# Tuning a nanobody against Pseudomonas glutamate 5-kinase

The target is annotated as glutamate 5-kinase from Pseudomonas, and this may be just one domain of it: MGMRDDIQSELAEAFDDDLADAVSQVTGSYTGPGVFDPLTETTTAETIVYTGRGVISGFKVERIDGANIKSGDARCVILSNEISAVPDVGHRFSADGTNYTVHSVSPDPAGATYQLHLRRA

The starting binder is a nanobody: DVQLVESGGGSVQAGGSLRLSCAASGKISSFNSFGWFRQAPGKEREGVAAGLTAYGLDYYADSVKGRFTVSLDNAENTVYLQMNSLKPEDTALYYCAADSRYTLSLRKLEKADYWGQGTQVTVSS

Predicted complex (target, then binder):
């Protein structure tokens, strides 16, 4: 079945053309698991960074309730085949020079995209 | 089989708002994209906006960007066009279209699988 690939191909075409002026370079990061060194008895964790492109948009004013969706929140759609890590709640996220935290990630049964709810940091 | 029925058209003064609805008589999930088109008297039909039934992605013609918004309600099998800050040049017969392809291209949607019969929008100055 090629459904995921077909969706990703059509969306990539849209990102390149119809949506090009809404596409931004994005950077996500999180602290990785620590690595314990038994010789020094220390744990060193590294920051894991991933980059890609995504379509950024705001929420409609009528959807902003100050609790679940706050003023300044954004949505971001990223193709899952275009980034090297899986975005998750709590990751730091940067787009268009604005810093966010990933507030939630919406399900995509086809696995074609990550659909992020971003909150300003 | 699917039928699309537009409603919500009418007359409004410039600067006003209208919300068009496009109700589907089948499951809207059998479509993967939708579009809104309009045709003013003496002109060719032009694309206004497009959306996917998933992913929250949409596209707007330059003439309406920032003023019009598309949305979808799967529970009601209905596609919407919210039209704000209406201008007299928005006067037209508005059609909705739905297609099985995943496309935001208004040119591709001009050949969509299903079309409604249209609802009239008239904006007076």
């Amino acid at each position: 079945m090629g459904m995921r690939d077909d969706i990703q191909s059509e969306l990539a075409e849209a990102f390149d053309d119809d949506l090009a002026d809404a596409v931004s370079q994005v950077t996500g990061s999180y602290t990785g698991p620590g690595v314990f060194d038994p010789l020094t008895e220390t744990t060193t964790a590294e920051t894991i960074v991933y980059t890609g492109r995504g379509v950024i948009s705001g929420f409609k004013v009528e959807r902003i309730d100050g609790a679940n969706i706050k003023s300044g929140d954004a949505r971001c759609v990223i193709l899952s085949n275009e980034i090297s890590a899986v975005p998750d709640v709590g990751h730091r996220f940067s787009a268009d020079g604005t810093n966010y935290t990933v507030h939630s990630v919406s399900p995509d049964p086809a696995g074609a995209t990550y659909q992020l709810h971003l909150r300003r940091a | 089989d699917v039928q699309l029925v537009e409603s919500g058209g009418g007359s409004v003064q410039a600067g006003g708002s209208l919300r068009l609805s496009c109700a589907a008589s089948g499951k809207i999930s059998s479509f993967n994209s939708f579009g809104w088109f309009r045709q003013a008297p003496g002109k060719e039909r032009e694309g206004v906006a497009a959306g996917l039934t998933a992913y929250g992605l949409d596209y707007y013609a330059d003439s309406v960007k920032g003023r019009f918004t598309v949305s979808l309600d799967n529970a009601e099998n209905t596609v919407y066009l919210q039209m704000n800050s209406l201008k007299p040049e928005d006067t037209a017969l508005y059609y909705c279209a739905a297609d099985s392809r995943y496309t935001l291209s208004l040119r591709k949607l001009e050949k969509a699988d299903y079309w409604g019969q249209g609802t009239q929008v008239t904006v007076s100055s």

Residues are numbered sequentially along each chain, with no antibody numbering scheme. All structures and effects here come from computational prediction, and none has been measured.

The site combines a helix carrying the target's I7, E10, L11 and E13, a loop with D18 and L19, and strands bearing V55, R75, V77 and T113. The nanobody meets it mainly through two loops, CDR2 and CDR3, while its framework residue T69 rests against the target's K60. Each variant is built on the best design so far, which we call the template.

## L57N, Y59P and Y102N

Together, L57N, Y59P and Y102N are predicted to be strongly unfavorable for binding. In the template's CDR2, L57 sits among the target's L19, V55 and V77, and Y59 leans on the target's D18. In CDR3, Y102 covers the target's I7 and E10.

The variant has no reliable docked structure, so its contacts are unknown. Swapping a leucine and two aromatic rings for smaller residues probably removes too much packing, though no single mutation can be blamed.

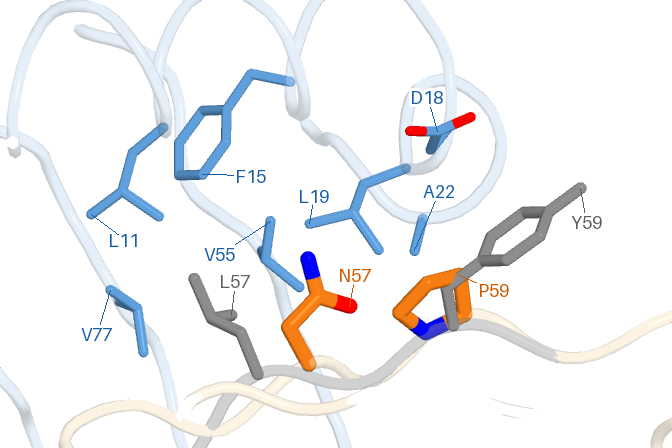
L57N and Y59P laid onto the template's pose near the target's D18, L19, V55 and V77, with old side chains in gray, new ones in orange and target residues in blue. Throughout, dashed lines are the polar contacts of just the one model drawn; only those that persist from model to model count as bonds in the text.

## L57E, D58S and K108M

Compared with the template, the binder carrying L57E, D58S and K108M shows a large loss of predicted affinity. Its placement on the target becomes uncertain.

L57E would put a charge into a greasy patch, and K108M removes the CDR3 charge that pairs with the target's E13. Either could be costly. The binder's D58 only grazes the target's L19, making D58S a less obvious suspect.

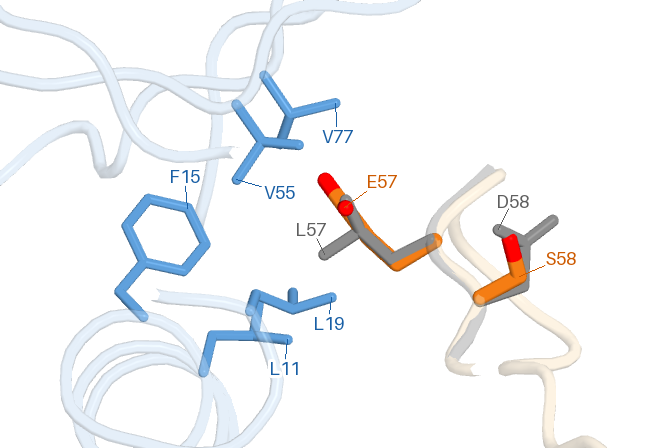
L57E and D58S overlaid on the template's pose beside the target's L19, V55 and V77.

## Y55R

In silico, Y55R should sharply lower affinity for the target. The CDR2 tyrosine spans the target's I7, L11, D108 and T113, and with arginine there, no dependable binding mode emerges.

Arginine could in principle pair with the target's D108. But I7 and L11 are hydrophobic, and a flexible, charged side chain is probably a poor substitute for a broad ring against them.

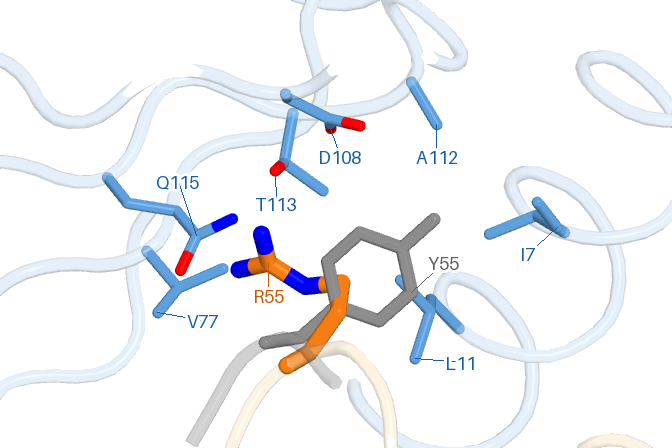
Y55R superimposed on the template's pose among the target's I7, L11, D108 and T113.

## L57I

With L57I, the binder's predicted affinity falls. The arrangement in which leucine meets the target's L19, V55 and V77 is no longer predicted with confidence.

Isoleucine has the same size and similar greasiness, but it branches closer to the backbone. This patch therefore seems to select for shape as well as hydrophobicity.

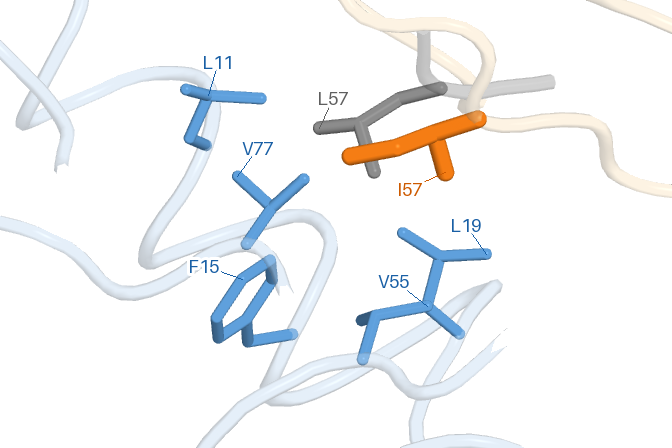
L57I next to the target's L19, V55 and V77.

## G56P, Y59K and R101P

The combination of G56P, Y59K and R101P is predicted to be favorable for binding. In CDR2, G56 makes a backbone hydrogen bond to the target's R75, and proline trades this for packing against the target's V77. K59 stays against the target's D18 and adds a hydrogen bond to its backbone. In CDR3, R101 has no consistent partner, while P101 just brushes the target's E10.

Lysine suits an acidic neighborhood, and the prolines may stiffen their loops, but the credit cannot be divided. All three mutations enter the template.

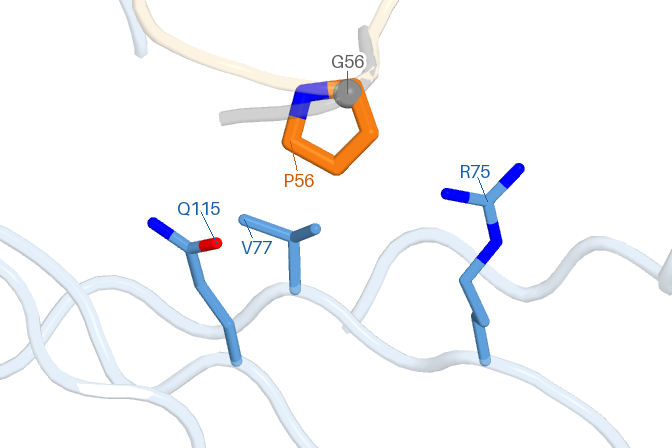
G56P beside the target's R75, V77 and Q115.

## A54T

Relative to the template, the binder carrying A54T shows a gain in predicted affinity. Alanine and threonine at this CDR2 position both make only glancing contact with the target's Q115, so local contacts do not explain it.

Farther away, the binder's V70 gains a backbone hydrogen bond to the target's K60, which may reflect a small shift in how the nanobody sits. A54T is carried forward.

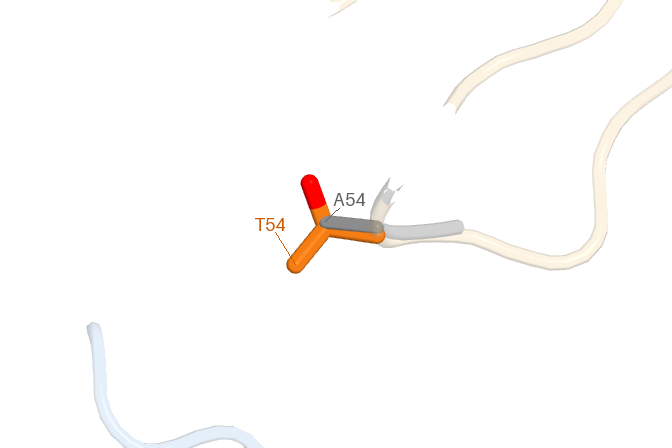
A54T, with no target residue close enough to be drawn.

## Y102T

In the model, Y102T should lower affinity substantially. The template's Y102 lies against the target's I7 and E10, with a backbone hydrogen bond to E10. Threonine keeps that bond, adds another to E10 and touches the target's L11, but it loses I7. The bond from the binder's V70 to the target's K60 also disappears.

An extra hydrogen bond apparently cannot make up for a ring that reaches along the helix.

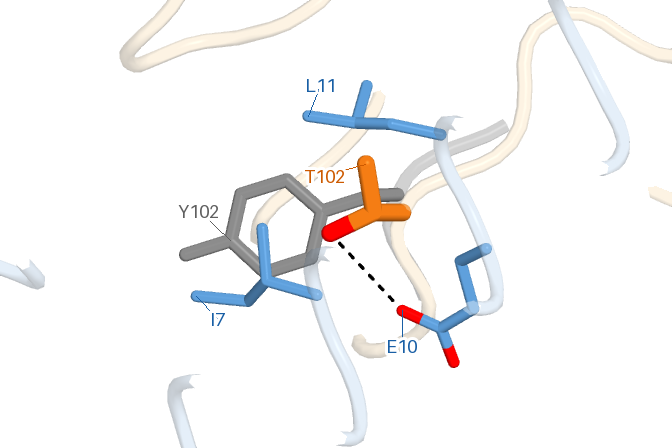
Y102T against the target's I7, E10 and L11.

## Y55I, P56A and S105Y

When the binder takes on Y55I, P56A and S105Y, its predicted affinity drops steeply, and its position on the target is unresolved.

Y55I removes the ring, along with a hydrogen bond that tyrosine makes to the target's D108 in this template. P56A trims the side chain lying on the target's V77, and S105Y adds bulk where CDR3 skims the target's D18. Losing the tyrosine is a plausible cause, given Y55R, but it is not isolated here.

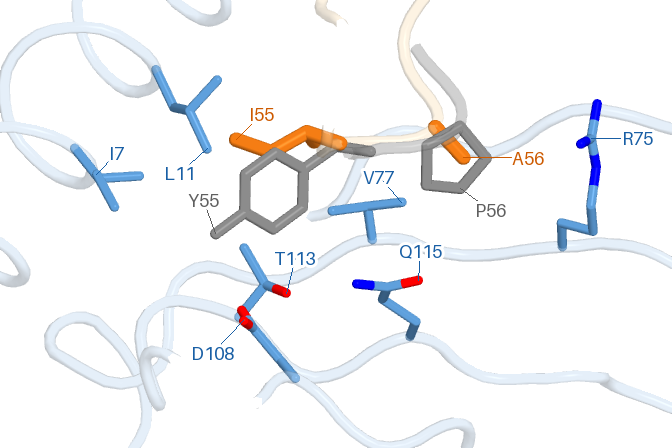
Y55I and P56A placed on the template's pose near the target's I7, L11, V77 and D108.

## K59Y, P101S and Y102H

Taken together, K59Y, P101S and Y102H are predicted to be about neutral for binding. Restoring tyrosine at binder position 59 keeps the packing against the target's D18 but gives up the hydrogen bond to its backbone. S101, like proline, only brushes the target's E10.

H102 preserves tyrosine's contacts with the target's I7 and E10 and adds a hydrogen bond to E10. A gain there may offset the loss at position 59, or both may be minor. The template is unchanged.

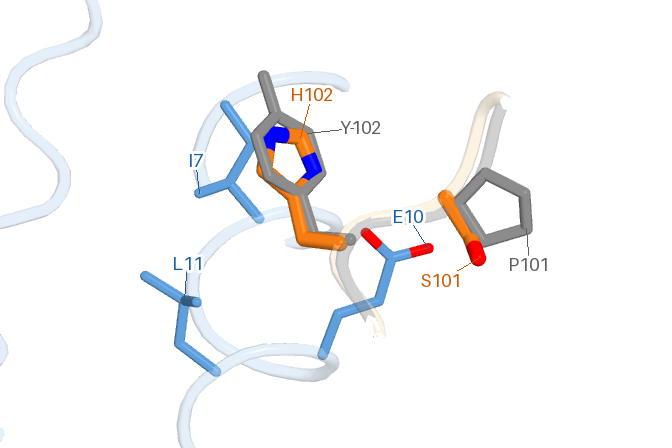
Y102H and P101S near the target's I7, E10 and L11.

## L57V

Next to the template, the binder carrying L57V shows a large loss of predicted affinity, with no trustworthy docking.

Valine branches early, like isoleucine, and is a carbon smaller. It probably cannot fill the space that leucine occupies among the target's L19, V55 and V77.

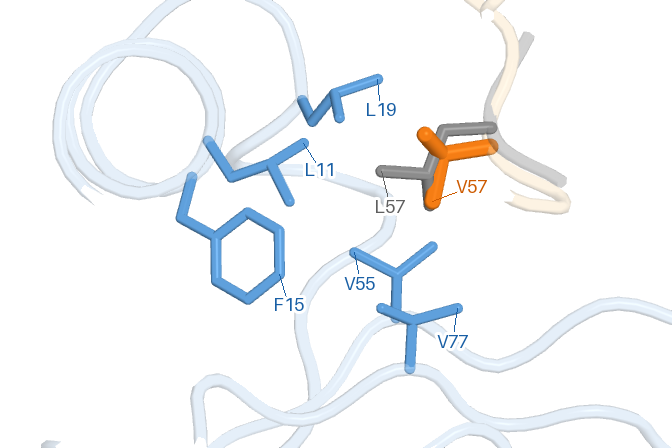
L57V facing the target's L19, V55 and V77.

## L106Y

Computationally, L106Y should reduce affinity considerably. Neither residue at this CDR3 position keeps a lasting contact with the target, yet the binder's K59 loses its hydrogen bond to the backbone of the target's D18.

The effect looks indirect. The larger ring may disturb how CDR3 folds against the rest of the nanobody, although the contacts do not establish this.

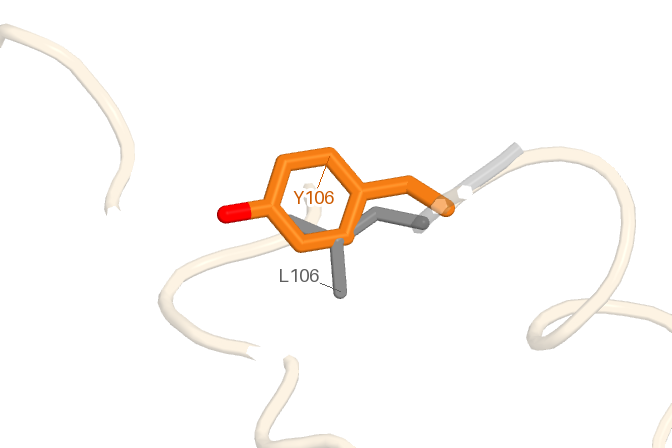
L106Y, with no target residue near enough to be shown.

## Y55N, L57Y and L104N

With Y55N, L57Y and L104N in place, predicted affinity falls a long way, and the complex cannot be modelled with any certainty.

Y55N shrinks the side chain lying across the target's I7 and L11. The binder's L57 and L104 both touch the target's L19, and here one becomes bulkier while the other turns polar. Any of these could spoil the hydrophobic fit.

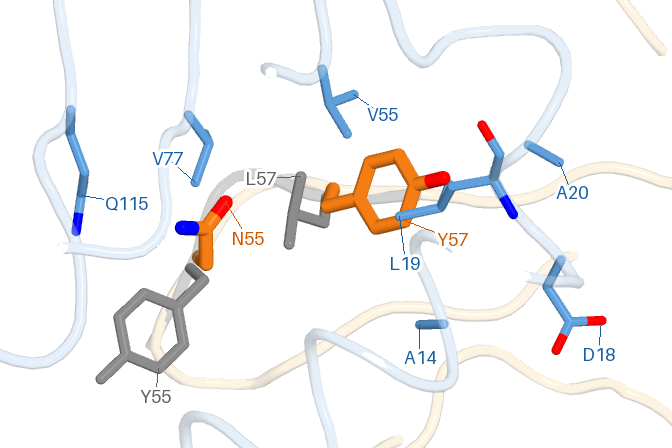
Y55N and L57Y laid onto the template's pose near the target's L19, V55, V77 and Q115.

## Y55R, P101M and S105T

The set Y55R, P101M and S105T is predicted to be highly unfavorable for binding. No convincing docked arrangement is found.

The binder's P101 and S105 make only marginal contacts, with the target's E10 and D18 respectively. Y55R was very damaging by itself in the starting design, so it may well account for this result too.

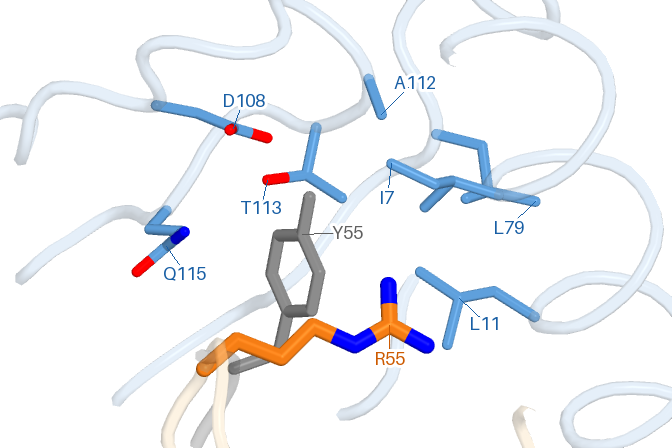
Y55R overlaid on the template's pose beside the target's I7, L11, D108 and T113.

## F34V, D58L and Y102H

Compared with the template, the binder carrying F34V, D58L and Y102H shows a gain in predicted affinity. Histidine again keeps its ring against the target's I7 and E10 and adds a hydrogen bond to E10, this time with the binder's K59 retained.

Position 34, in CDR1, has no regular target contact before or after. L58 grazes the target's L19 as aspartate did, but removes a negative charge near an acidic loop, which may help. No mutation is isolated, and the gain comes despite losing the bond from the binder's V70 to the target's K60. This variant becomes the template.

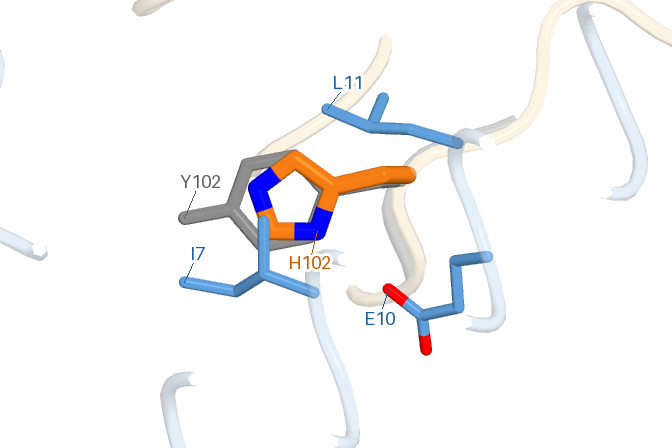
Y102H alongside the target's I7, E10 and L11.

## Y55H, L58Y and L104F

In silico, Y55H, L58Y and L104F should greatly lower affinity. The variant's binding mode is left in doubt.

Histidine is smaller and more polar than tyrosine, and may be unable to cover the target's I7 and L11 while reaching its D108. The other two mutations could crowd the target's L19 with rings. Their separate effects are unknown.

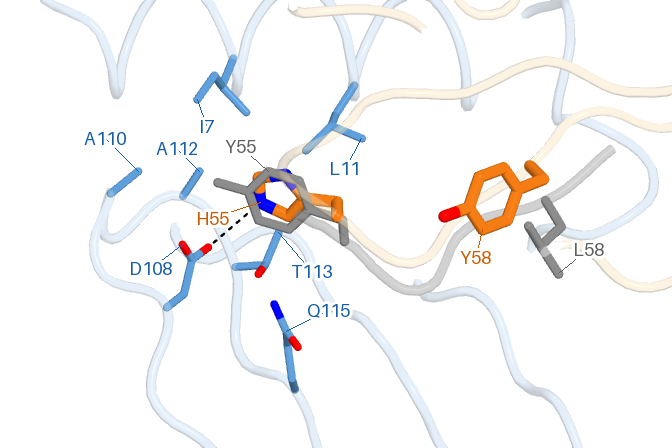
Y55H and L58Y superimposed on the template's pose near the target's I7, L11, D108 and T113.

## The resulting design

The best design overall carries F34V, A54T, G56P, D58L, Y59K, R101P and Y102H: DVQLVESGGGSVQAGGSLRLSCAASGKISSFNSVGWFRQAPGKEREGVAAGLTTYPLLKYADSVKGRFTVSLDNAENTVYLQMNSLKPEDTALYYCAADSPHTLSLRKLEKADYWGQGTQVTVSS

It is predicted to bind far better than the starting nanobody, and its interface is modelled with confidence.

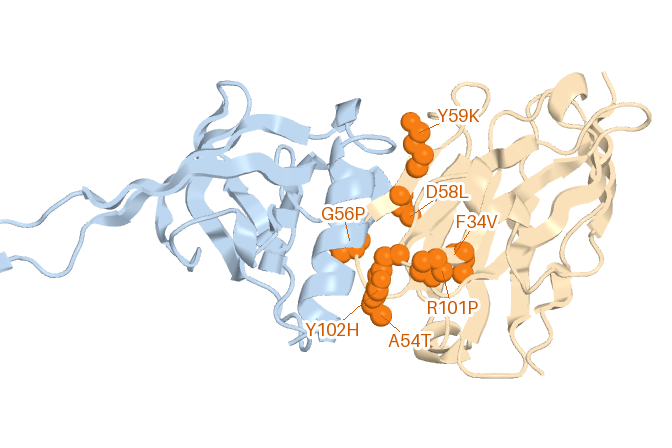
The whole final complex, with the target in pale blue, the binder in pale orange and side chains that differ from the start as orange spheres.

## What this target wants

The predictions favor a closely fitted hydrophobic center. Tyrosine at binder position 55 covers the target's I7 and L11 and hydrogen-bonds to its D108. Leucine at 57 fits among the target's L19, V55 and V77, flanked by the binder's P56 and L104. At 102, they favor a ring, histidine or tyrosine, that reaches the target's I7 as well as E10.

Around this center, the best design meets acidic residues with lysines. The binder's K59 hydrogen-bonds to the backbone of the target's D18, while its K108 and framework K65 form salt bridges with the target's E13 and D21, respectively. None of these lysines was tested alone. Threonine at binder position 54 is favored despite minimal contact.

The predictions argue against replacing the binder's Y55, swapping L57 even for isoleucine or valine, shrinking position 102 to threonine, or enlarging L106 to tyrosine.